Antibody substitutions against a bacterial cupin domain protein

The target is a bacterial (S)-ureidoglycine aminohydrolase cupin domain-containing protein.

Target sequence: MQTMLLDSIPPYRAEDLLSGTGENWLKILHQGEILVAIYESKPALVNIQNPFPFDEFVTVLEGQVTLTHINGQAQTYKKGDSFLVPKGFLGTWDMPEIYREMIVVKSEAFYETEG

Starting antibody Fv, numbered sequentially along each chain: VH: EVQLVESGGGLVKPGGSLKLSCAASGFTFSDYIMSWVRQTPEKRLEWVAMIMFDEKHKYYPDSVKGRFTISRDNAKNTLYLQMSSLRSEDTAMYYCARSKIFRPFDYWGQGTLVTVSA VL: DIQMTQSPASQSASLGESVTITCLASQTVDAWLAWYQQKPGKSPQLLIYAASKLADGVPSRFSGSGSGTKFSFKISSLQAEDFVSYYCQQFKKRPRTFGGGTKLEIK

Modelled complex:
């Protein structure tokens, strides 16, 4: 696989990180009415304790993730799968191996979360 | 080699206006969020404006909102700050600075001095 | 706005010693904290991002730690060029705010 140079971003905070180091990376590919980016994480189990701020369309590029909603509903996605993380999501992201995804979001909503 | 070169600073009376420019080179300008950060004579650093890659989304702290307008021209690799209704507390060295998304300011220009004095 | 309280405002030390500078945030900034060095007459230069990650080309004698509201910046084995000013900055929430700075002086 051709490795794209990704930028290291702040790790998940310790209270959200149930396992793993929390190291993650991002590279923006396109900016317009939508934003397209590549996201990568080292293996981690992350607890999403603040509601997801926007709808996020995901395509898995490497590895797998299991999303477990706080209502107990769980789904695993693997390389080539696509799914949507709806605004307001609470639950866990379990990435048992190196994980890479392409994300698509509304640019304006994404910029409002940038500090 | 990355360069950010500010210009347009000078001496201005309270209530006056200035337009600052920042010429960028040595990197893909449109890949970066651009900001203006000022340093007061007391050496305090204050962020005063930010503009996203798209030339449209702009952000300001309350201290300058309504008086300062940030803009950029990605085709000309240039960042601007239009300042109006200037006050003595706006006296500072004004730096242009770049950042990637979710990243701090990784390169700063050398600054341009703005002095607001009666 | 998130207030950053940096201490000490000034610090004297000798070559080869270690110093630690502290920043406190008025509310959590998670790991979204940077440290800058500023030499006299120059603009700030990034040393540390994400609380603890060294920027490219920064010597390993510089380090950062902390998360949430309390952060530390340490210089081990002080060199002559290190006796300059240092600033922390949070970048979690706009407005991005800076600590008041620490001037490091040779004893």

The structures and outcomes below come from a computer model, so they are plausible predictions that no experiment has checked.

1. The starting antibody is the first reference, and heavy-chain K100P/F102W is compared with it. Lys100 forms a salt bridge with target Asp7, while Phe102 lies against target Ile9, Leu26, Phe110 and Glu114. By the model, this design is less likely to bind and is set aside. Trp102 keeps those contacts and adds a hydrogen bond to Glu114, but Pro100 has no lasting partner. The lost salt bridge is a plausible cause.

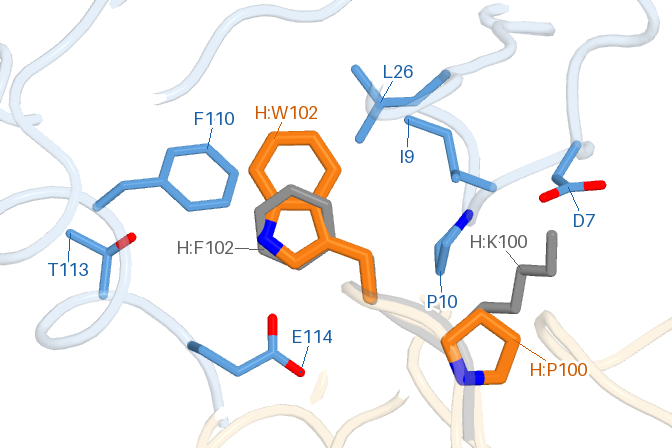
Heavy-chain K100P/F102W near target Asp7, Ile9, Phe110 and Glu114, with old side chains gray, new ones orange and target residues blue. Only one of the repeated predictions is pictured each time, with dashes for its possible hydrogen bonds; the text follows the consensus of the predictions, so the two can differ.

2. Heavy-chain F102Y comes with light-chain K93R. Besides its packing, Phe102 makes a backbone hydrogen bond to target Glu114; Lys93 only grazes target Gly115. The predicted chance of binding is about the same, so the reference stays. Tyr102 preserves the old contacts and adds a hydrogen bond to target Thr113, while Arg93 remains peripheral. An extra hydrogen bond may gain little when it replaces one to water.

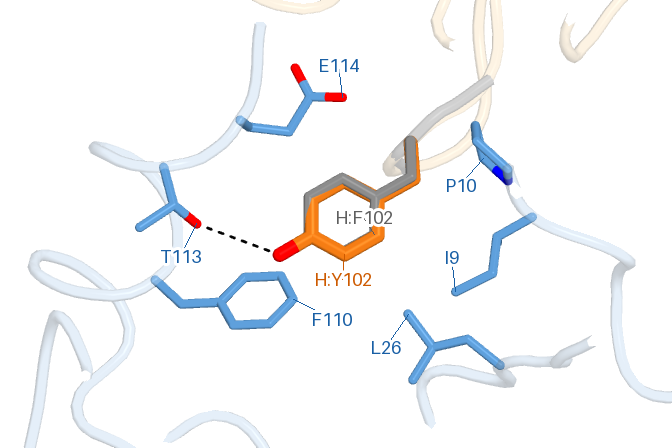
Heavy-chain F102Y among target Ile9, Leu26, Phe110, Thr113 and Glu114.

3. Heavy-chain M52F/F102R changes Met52, in CDR-H2 against target Tyr111, and Phe102, in CDR-H3 against the largely nonpolar patch. The model finds this design more likely to bind, and it becomes the reference. Phe52 reaches target Glu114 as well as Tyr111. Arg102 gives up target Leu26 but retains Ile9, Phe110 and the backbone bond to Glu114. Its long stem can pack while its positive tip may suit the acidic end of the target, although either substitution could be responsible.

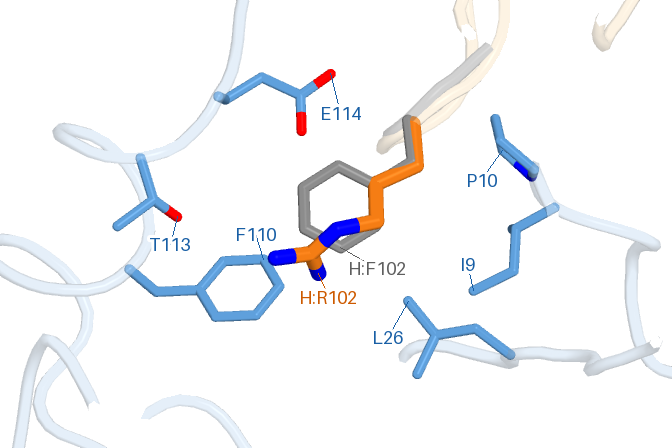
Heavy-chain F102R with target Ile9, Leu26, Phe110 and Glu114.

4. Heavy-chain F52I/Y59S replaces the ring touching target Tyr111 and Glu114 and the tyrosine hydrogen-bonded to target Glu112. Predicted binding hardly changes, and the reference is kept. Ile52 touches only Tyr111 and Ser59 loses contact, but heavy-chain Ser30 and Asp54 now meet target Gln31 and Tyr111, respectively, perhaps compensating. Neither ring seems essential, which hints that Arg102 supplied the preceding gain.

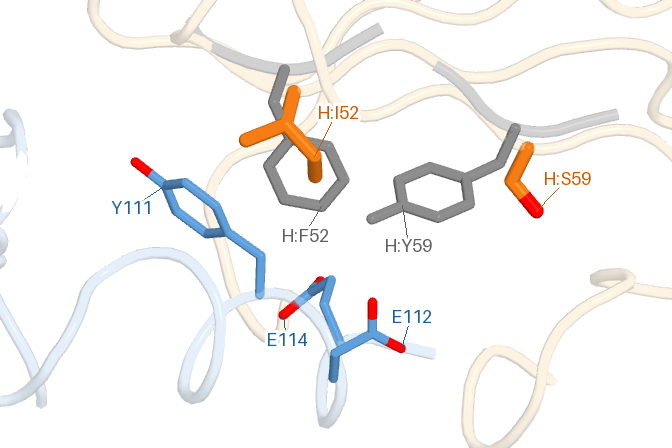
Heavy-chain F52I/Y59S beside target Tyr111, Glu112 and Glu114.

5. Light-chain D30W/K53N alters Asp30, which rests against target Arg13, and Lys53, which forms a salt bridge with target Glu23. This design is far less likely to bind, by the model, and is dropped. It has no reliable pose from which to read new contacts. Each substitution removes a charge opposite to its target neighbour's, and tryptophan adds considerable bulk, so either could do the damage.

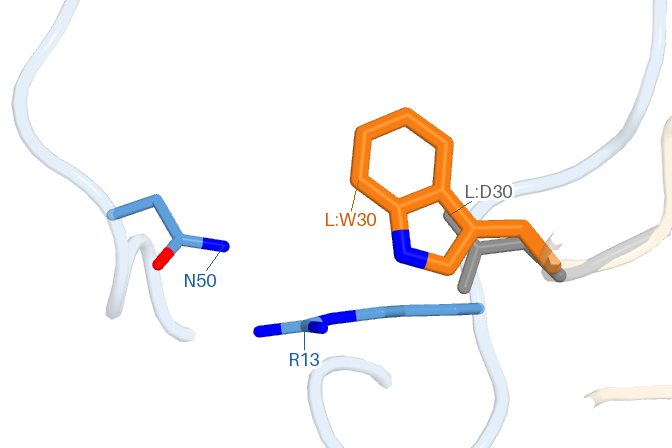
Light-chain D30W, overlaid on the reference pose, near target Arg13 and Asn50.

6. Heavy-chain R103K is paired with light-chain Y49F. Arg103 hydrogen-bonds to the backbone of target Ser8, and the framework residue Tyr49 leans on the same serine. The model rates binding about as likely as before, leaving the reference in place. Both contacts survive. Lysine can still donate a hydrogen bond and phenylalanine still supplies a ring, which is probably all Ser8 needs.

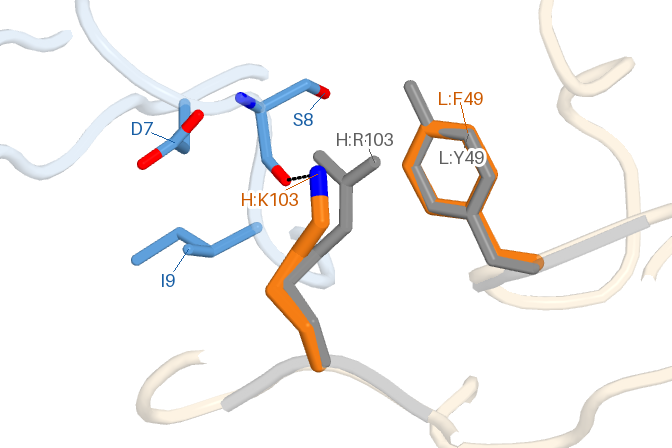
Heavy-chain R103K and light-chain Y49F around target Asp7, Ser8 and Ile9.

7. In heavy-chain F53L/K100E, the outgoing Phe53 touches target Gln31 and Tyr111, and Lys100 pairs with target Asp7. Binding becomes far less likely in the model, so neither substitution is kept. Leu53 reaches only Gln31, and Glu100 puts a negative charge beside Asp7. Turning attraction into repulsion would explain a steeper fall than with proline in design 1, but the lost ring may contribute too.

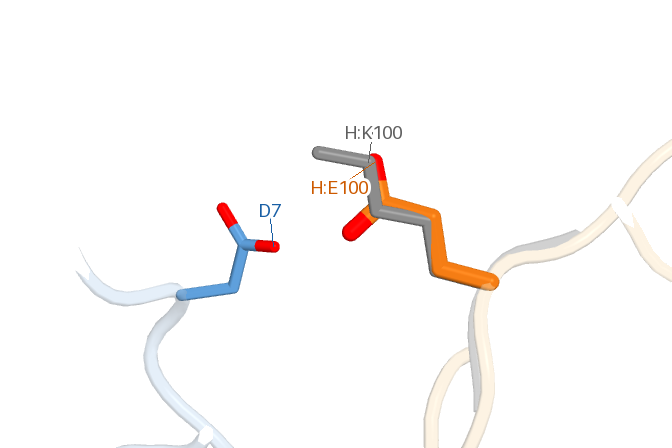
Heavy-chain K100E next to target Asp7.

8. Light-chain A50V/R94K changes Ala50, against target Pro10, and Arg94, which hydrogen-bonds to the backbone of target Tyr111 and Glu114 and touches Gly115. The model judges the design less likely to bind, and the reference stands. Lys94 keeps both bonds and Val50 adds target Pro11, yet light-chain Tyr49 loses target Ser8 and light-chain Lys53 loses its bridge to target Glu23. The larger valine may displace these neighbours, though lysine could also be a poorer fit.

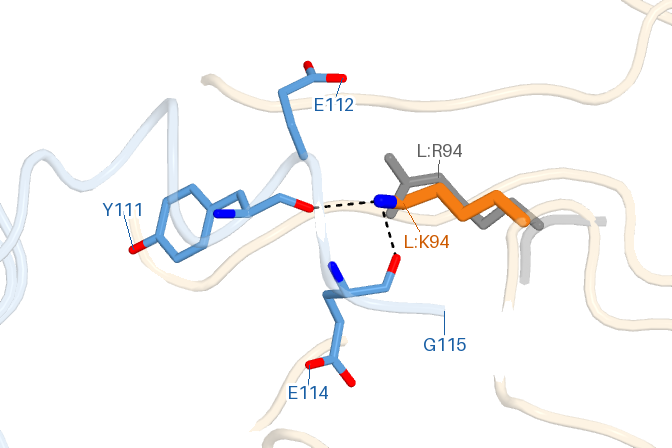
Light-chain R94K with target Tyr111, Glu112, Glu114 and Gly115.

9. Heavy-chain F52D joins light-chain R94I. Both old residues meet target Tyr111 and Glu114, Phe52 by packing and Arg94 through hydrogen bonds to their backbone. The result is far less likely to bind, by the model, and is discarded. No dependable pose emerges. Aspartate would bring negative charge toward Glu114, and isoleucine's side chain cannot donate hydrogen bonds, so both are suspect.

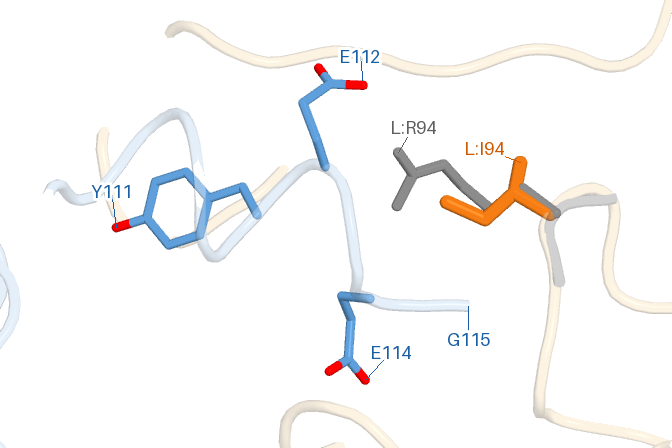
Light-chain R94I, overlaid on the reference pose, by target Tyr111, Glu114 and Gly115.

10. Heavy-chain Y59S returns, now with light-chain W32L. Tyr59 bonds to target Glu112, and Trp32 in CDR-L1 lies against target Pro10. The modelled likelihood of binding falls sharply, and the reference is unchanged. The model cannot place this antibody with confidence. Since Ser59 was tolerated in design 4, suspicion falls on Leu32: proline packs well against an aromatic face, which leucine lacks.

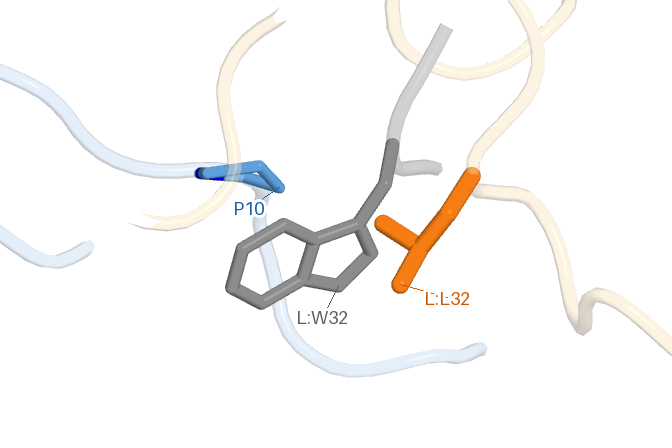
Light-chain W32L and target Pro10.

11. Heavy-chain I101V accompanies light-chain W32Y. Ile101 touches target Ile28, Phe110 and Glu114, while Trp32 covers target Pro10. By the model, this design is more likely to bind, and it takes over as the reference. Val101 keeps Ile28 and Phe110, and Tyr32 keeps Pro10. Heavy-chain Arg102 now also shows a salt bridge to Glu114 and a hydrogen bond to target Thr113. Smaller side chains of similar character may let the loops settle better, but the two effects are not separated here.

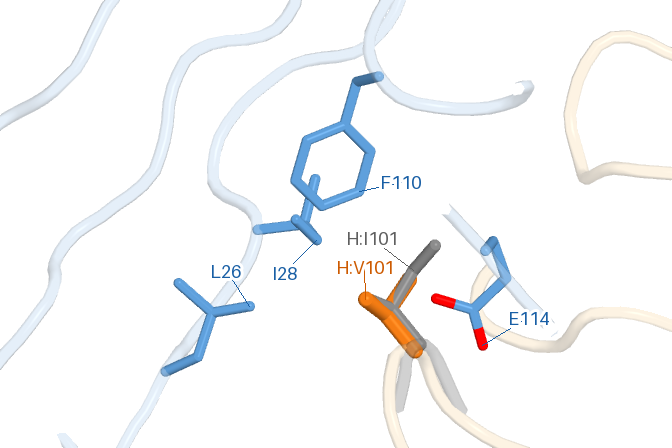
Heavy-chain I101V near target Leu26, Ile28, Phe110 and Glu114.

12. Light-chain F91L/R94G changes two CDR-L3 residues: Phe91, another ring on target Pro10, and Arg94, which holds the backbone of target Tyr111 and Glu114. The design is predicted to be far less likely to bind and is not adopted. Its pose is too uncertain to interpret. Losing an aromatic face and a hydrogen-bonding side chain together probably loosens two separate anchors.

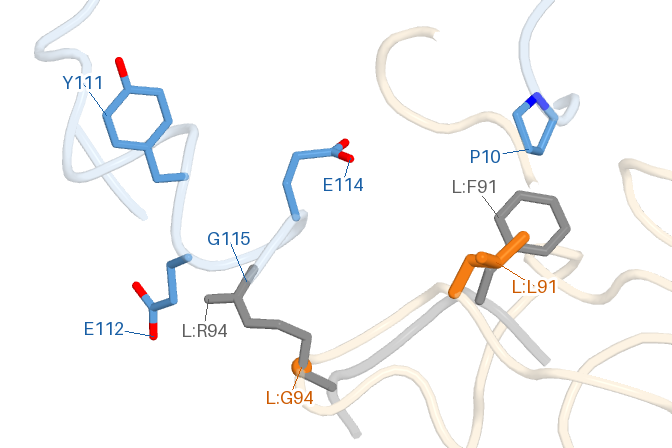
Light-chain F91L/R94G with target Pro10, Tyr111, Glu114 and Gly115.

13. Light-chain D30E/R96L targets two charge pairs. In this reference Asp30 bridges to target Arg13, while Arg96 bridges to target Glu114 and hydrogen-bonds to the backbone of Gly115. The model makes binding far less likely, so both old residues stay. Glu30 touches Arg13 without the bridge, and Leu96 merely brushes Gly115. The heavy chain's contacts also shift, with Arg102 losing target Phe110 and Thr113. Arg96 probably helps hold the target's end in place, though the change at 30 may matter too.

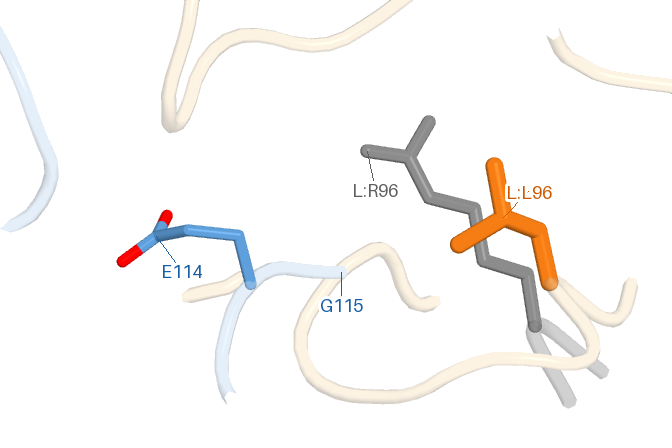
Light-chain R96L beside target Glu114 and Gly115.

14. Heavy-chain F53M/R102H replaces Phe53, on target Gln31 and Tyr111, and Arg102, which engages target Ile9, Phe110, Thr113 and Glu114. This design is less likely to bind, by the model, and the reference holds. Met53 misses Tyr111, just as leucine did. His102 keeps Ile9 and hydrogen-bonds to Glu114 but loses Phe110, Thr113 and the salt bridge. Histidine is shorter and usually neutral, which plausibly compounds the loss of the ring at 53.

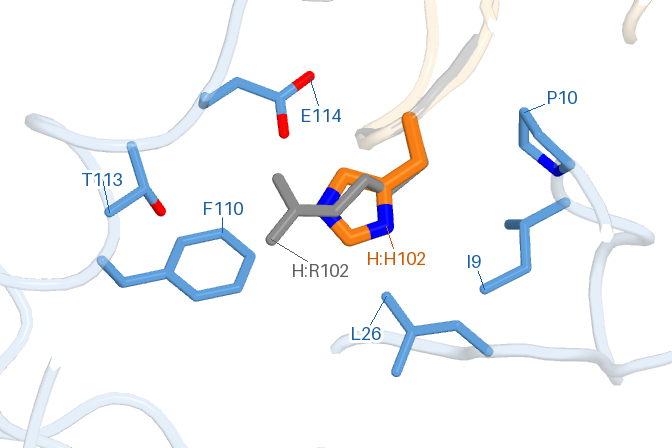
Heavy-chain R102H among target Ile9, Phe110, Thr113 and Glu114.

15. Light-chain Y32V/K92S exchanges the ring on target Pro10 and a lysine that scarcely reaches target Thr113 and Gly115. The model calls the design less likely to bind, and it is passed over. Val32 still touches Pro10 and Ser92 stays marginal, so the contacts alone do not explain the decline. Together with design 10, it suggests a preference for an aromatic residue at 32.

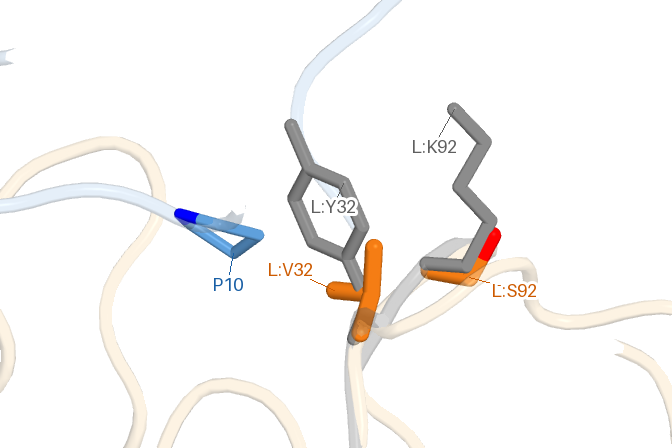
Light-chain Y32V/K92S, shown with target Pro10.

16. Heavy-chain F53Q is combined with light-chain R94F. Phe53 lies on target Gln31 and Tyr111, and Arg94 bonds to the backbone of target Tyr111 and Glu114. Predicted binding is far less likely, and neither substitution goes forward. There is no trustworthy pose. Every design without a positive hydrogen-bond donor at 94 has ended this way, whereas lysine kept a pose. That implicates Phe94, although each of those designs carried a second substitution.

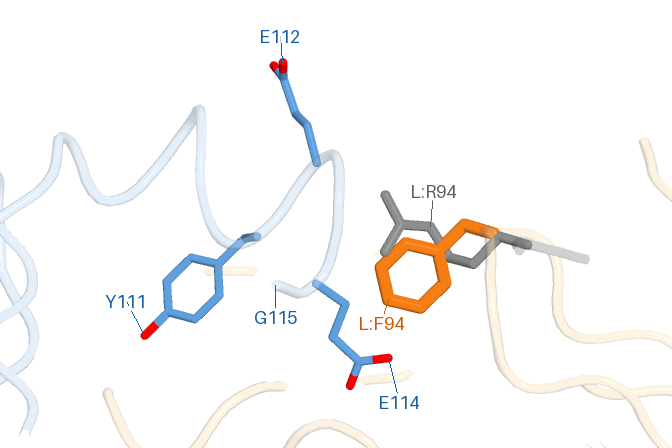
Light-chain R94F by target Tyr111, Glu112, Glu114 and Gly115.

17. Heavy-chain V101I comes with light-chain S52A. Val101 touches target Ile28 and Phe110, and Ser52 has no persistent target contact. By the model, the design is about equally likely to bind, so the reference remains. Ile101 regains target Glu114, and Ala52 stays out of the interface. Either branched side chain appears to suit position 101, suggesting that light-chain Tyr32 provided most of the gain in design 11.

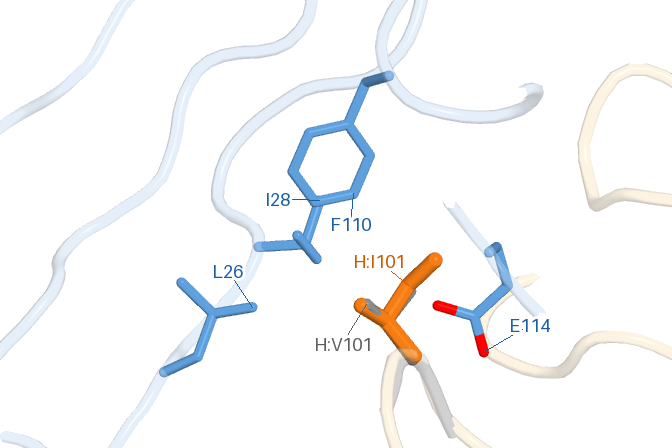
Heavy-chain V101I near target Leu26, Ile28, Phe110 and Glu114.

The best overall is design 11, which carries heavy-chain M52F/I101V/F102R and light-chain W32Y. By the model, it is far more likely to bind than the starting antibody, and its interface is predicted with confidence.

Final sequence: VH: EVQLVESGGGLVKPGGSLKLSCAASGFTFSDYIMSWVRQTPEKRLEWVAMIFFDEKHKYYPDSVKGRFTISRDNAKNTLYLQMSSLRSEDTAMYYCARSKVRRPFDYWGQGTLVTVSA VL: DIQMTQSPASQSASLGESVTITCLASQTVDAYLAWYQQKPGKSPQLLIYAASKLADGVPSRFSGSGSGTKFSFKISSLQAEDFVSYYCQQFKKRPRTFGGGTKLEIK

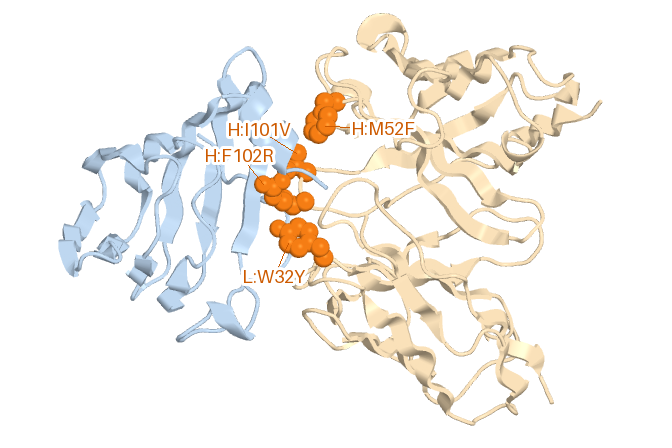
The whole final complex, with the target pale blue, the antibody pale orange and side chains that differ from the start as orange spheres.

The predictions favor positive, hydrogen-bonding side chains around the target's acidic end, at Glu114 and Gly115: arginine at light-chain 94 and 96 and heavy-chain 102. They also favor complementary charges elsewhere, with heavy-chain Lys100 facing target Asp7, light-chain Asp30 facing Arg13 and light-chain Lys53 facing Glu23.

For packing, the model prefers aromatic rings on target Pro10, from light-chain Tyr32 and Phe91, with a small alanine at light-chain 50. Heavy-chain Phe53 and a nonpolar residue at heavy-chain 52 suit target Tyr111, and valine or isoleucine at heavy-chain 101 suits target Ile28 and Phe110. Heavy-chain 59 and light-chain 93 look tolerant, as do conservative changes at heavy-chain 103 and light-chain 49.

Because substitutions were always tried in pairs, these assignments are inferences. The predictions argue against placing negative charge near target Asp7 or Glu114, putting uncharged residues at light-chain 94 or 96, and replacing the rings on target Pro10, or heavy-chain Phe53, with nonaromatic side chains.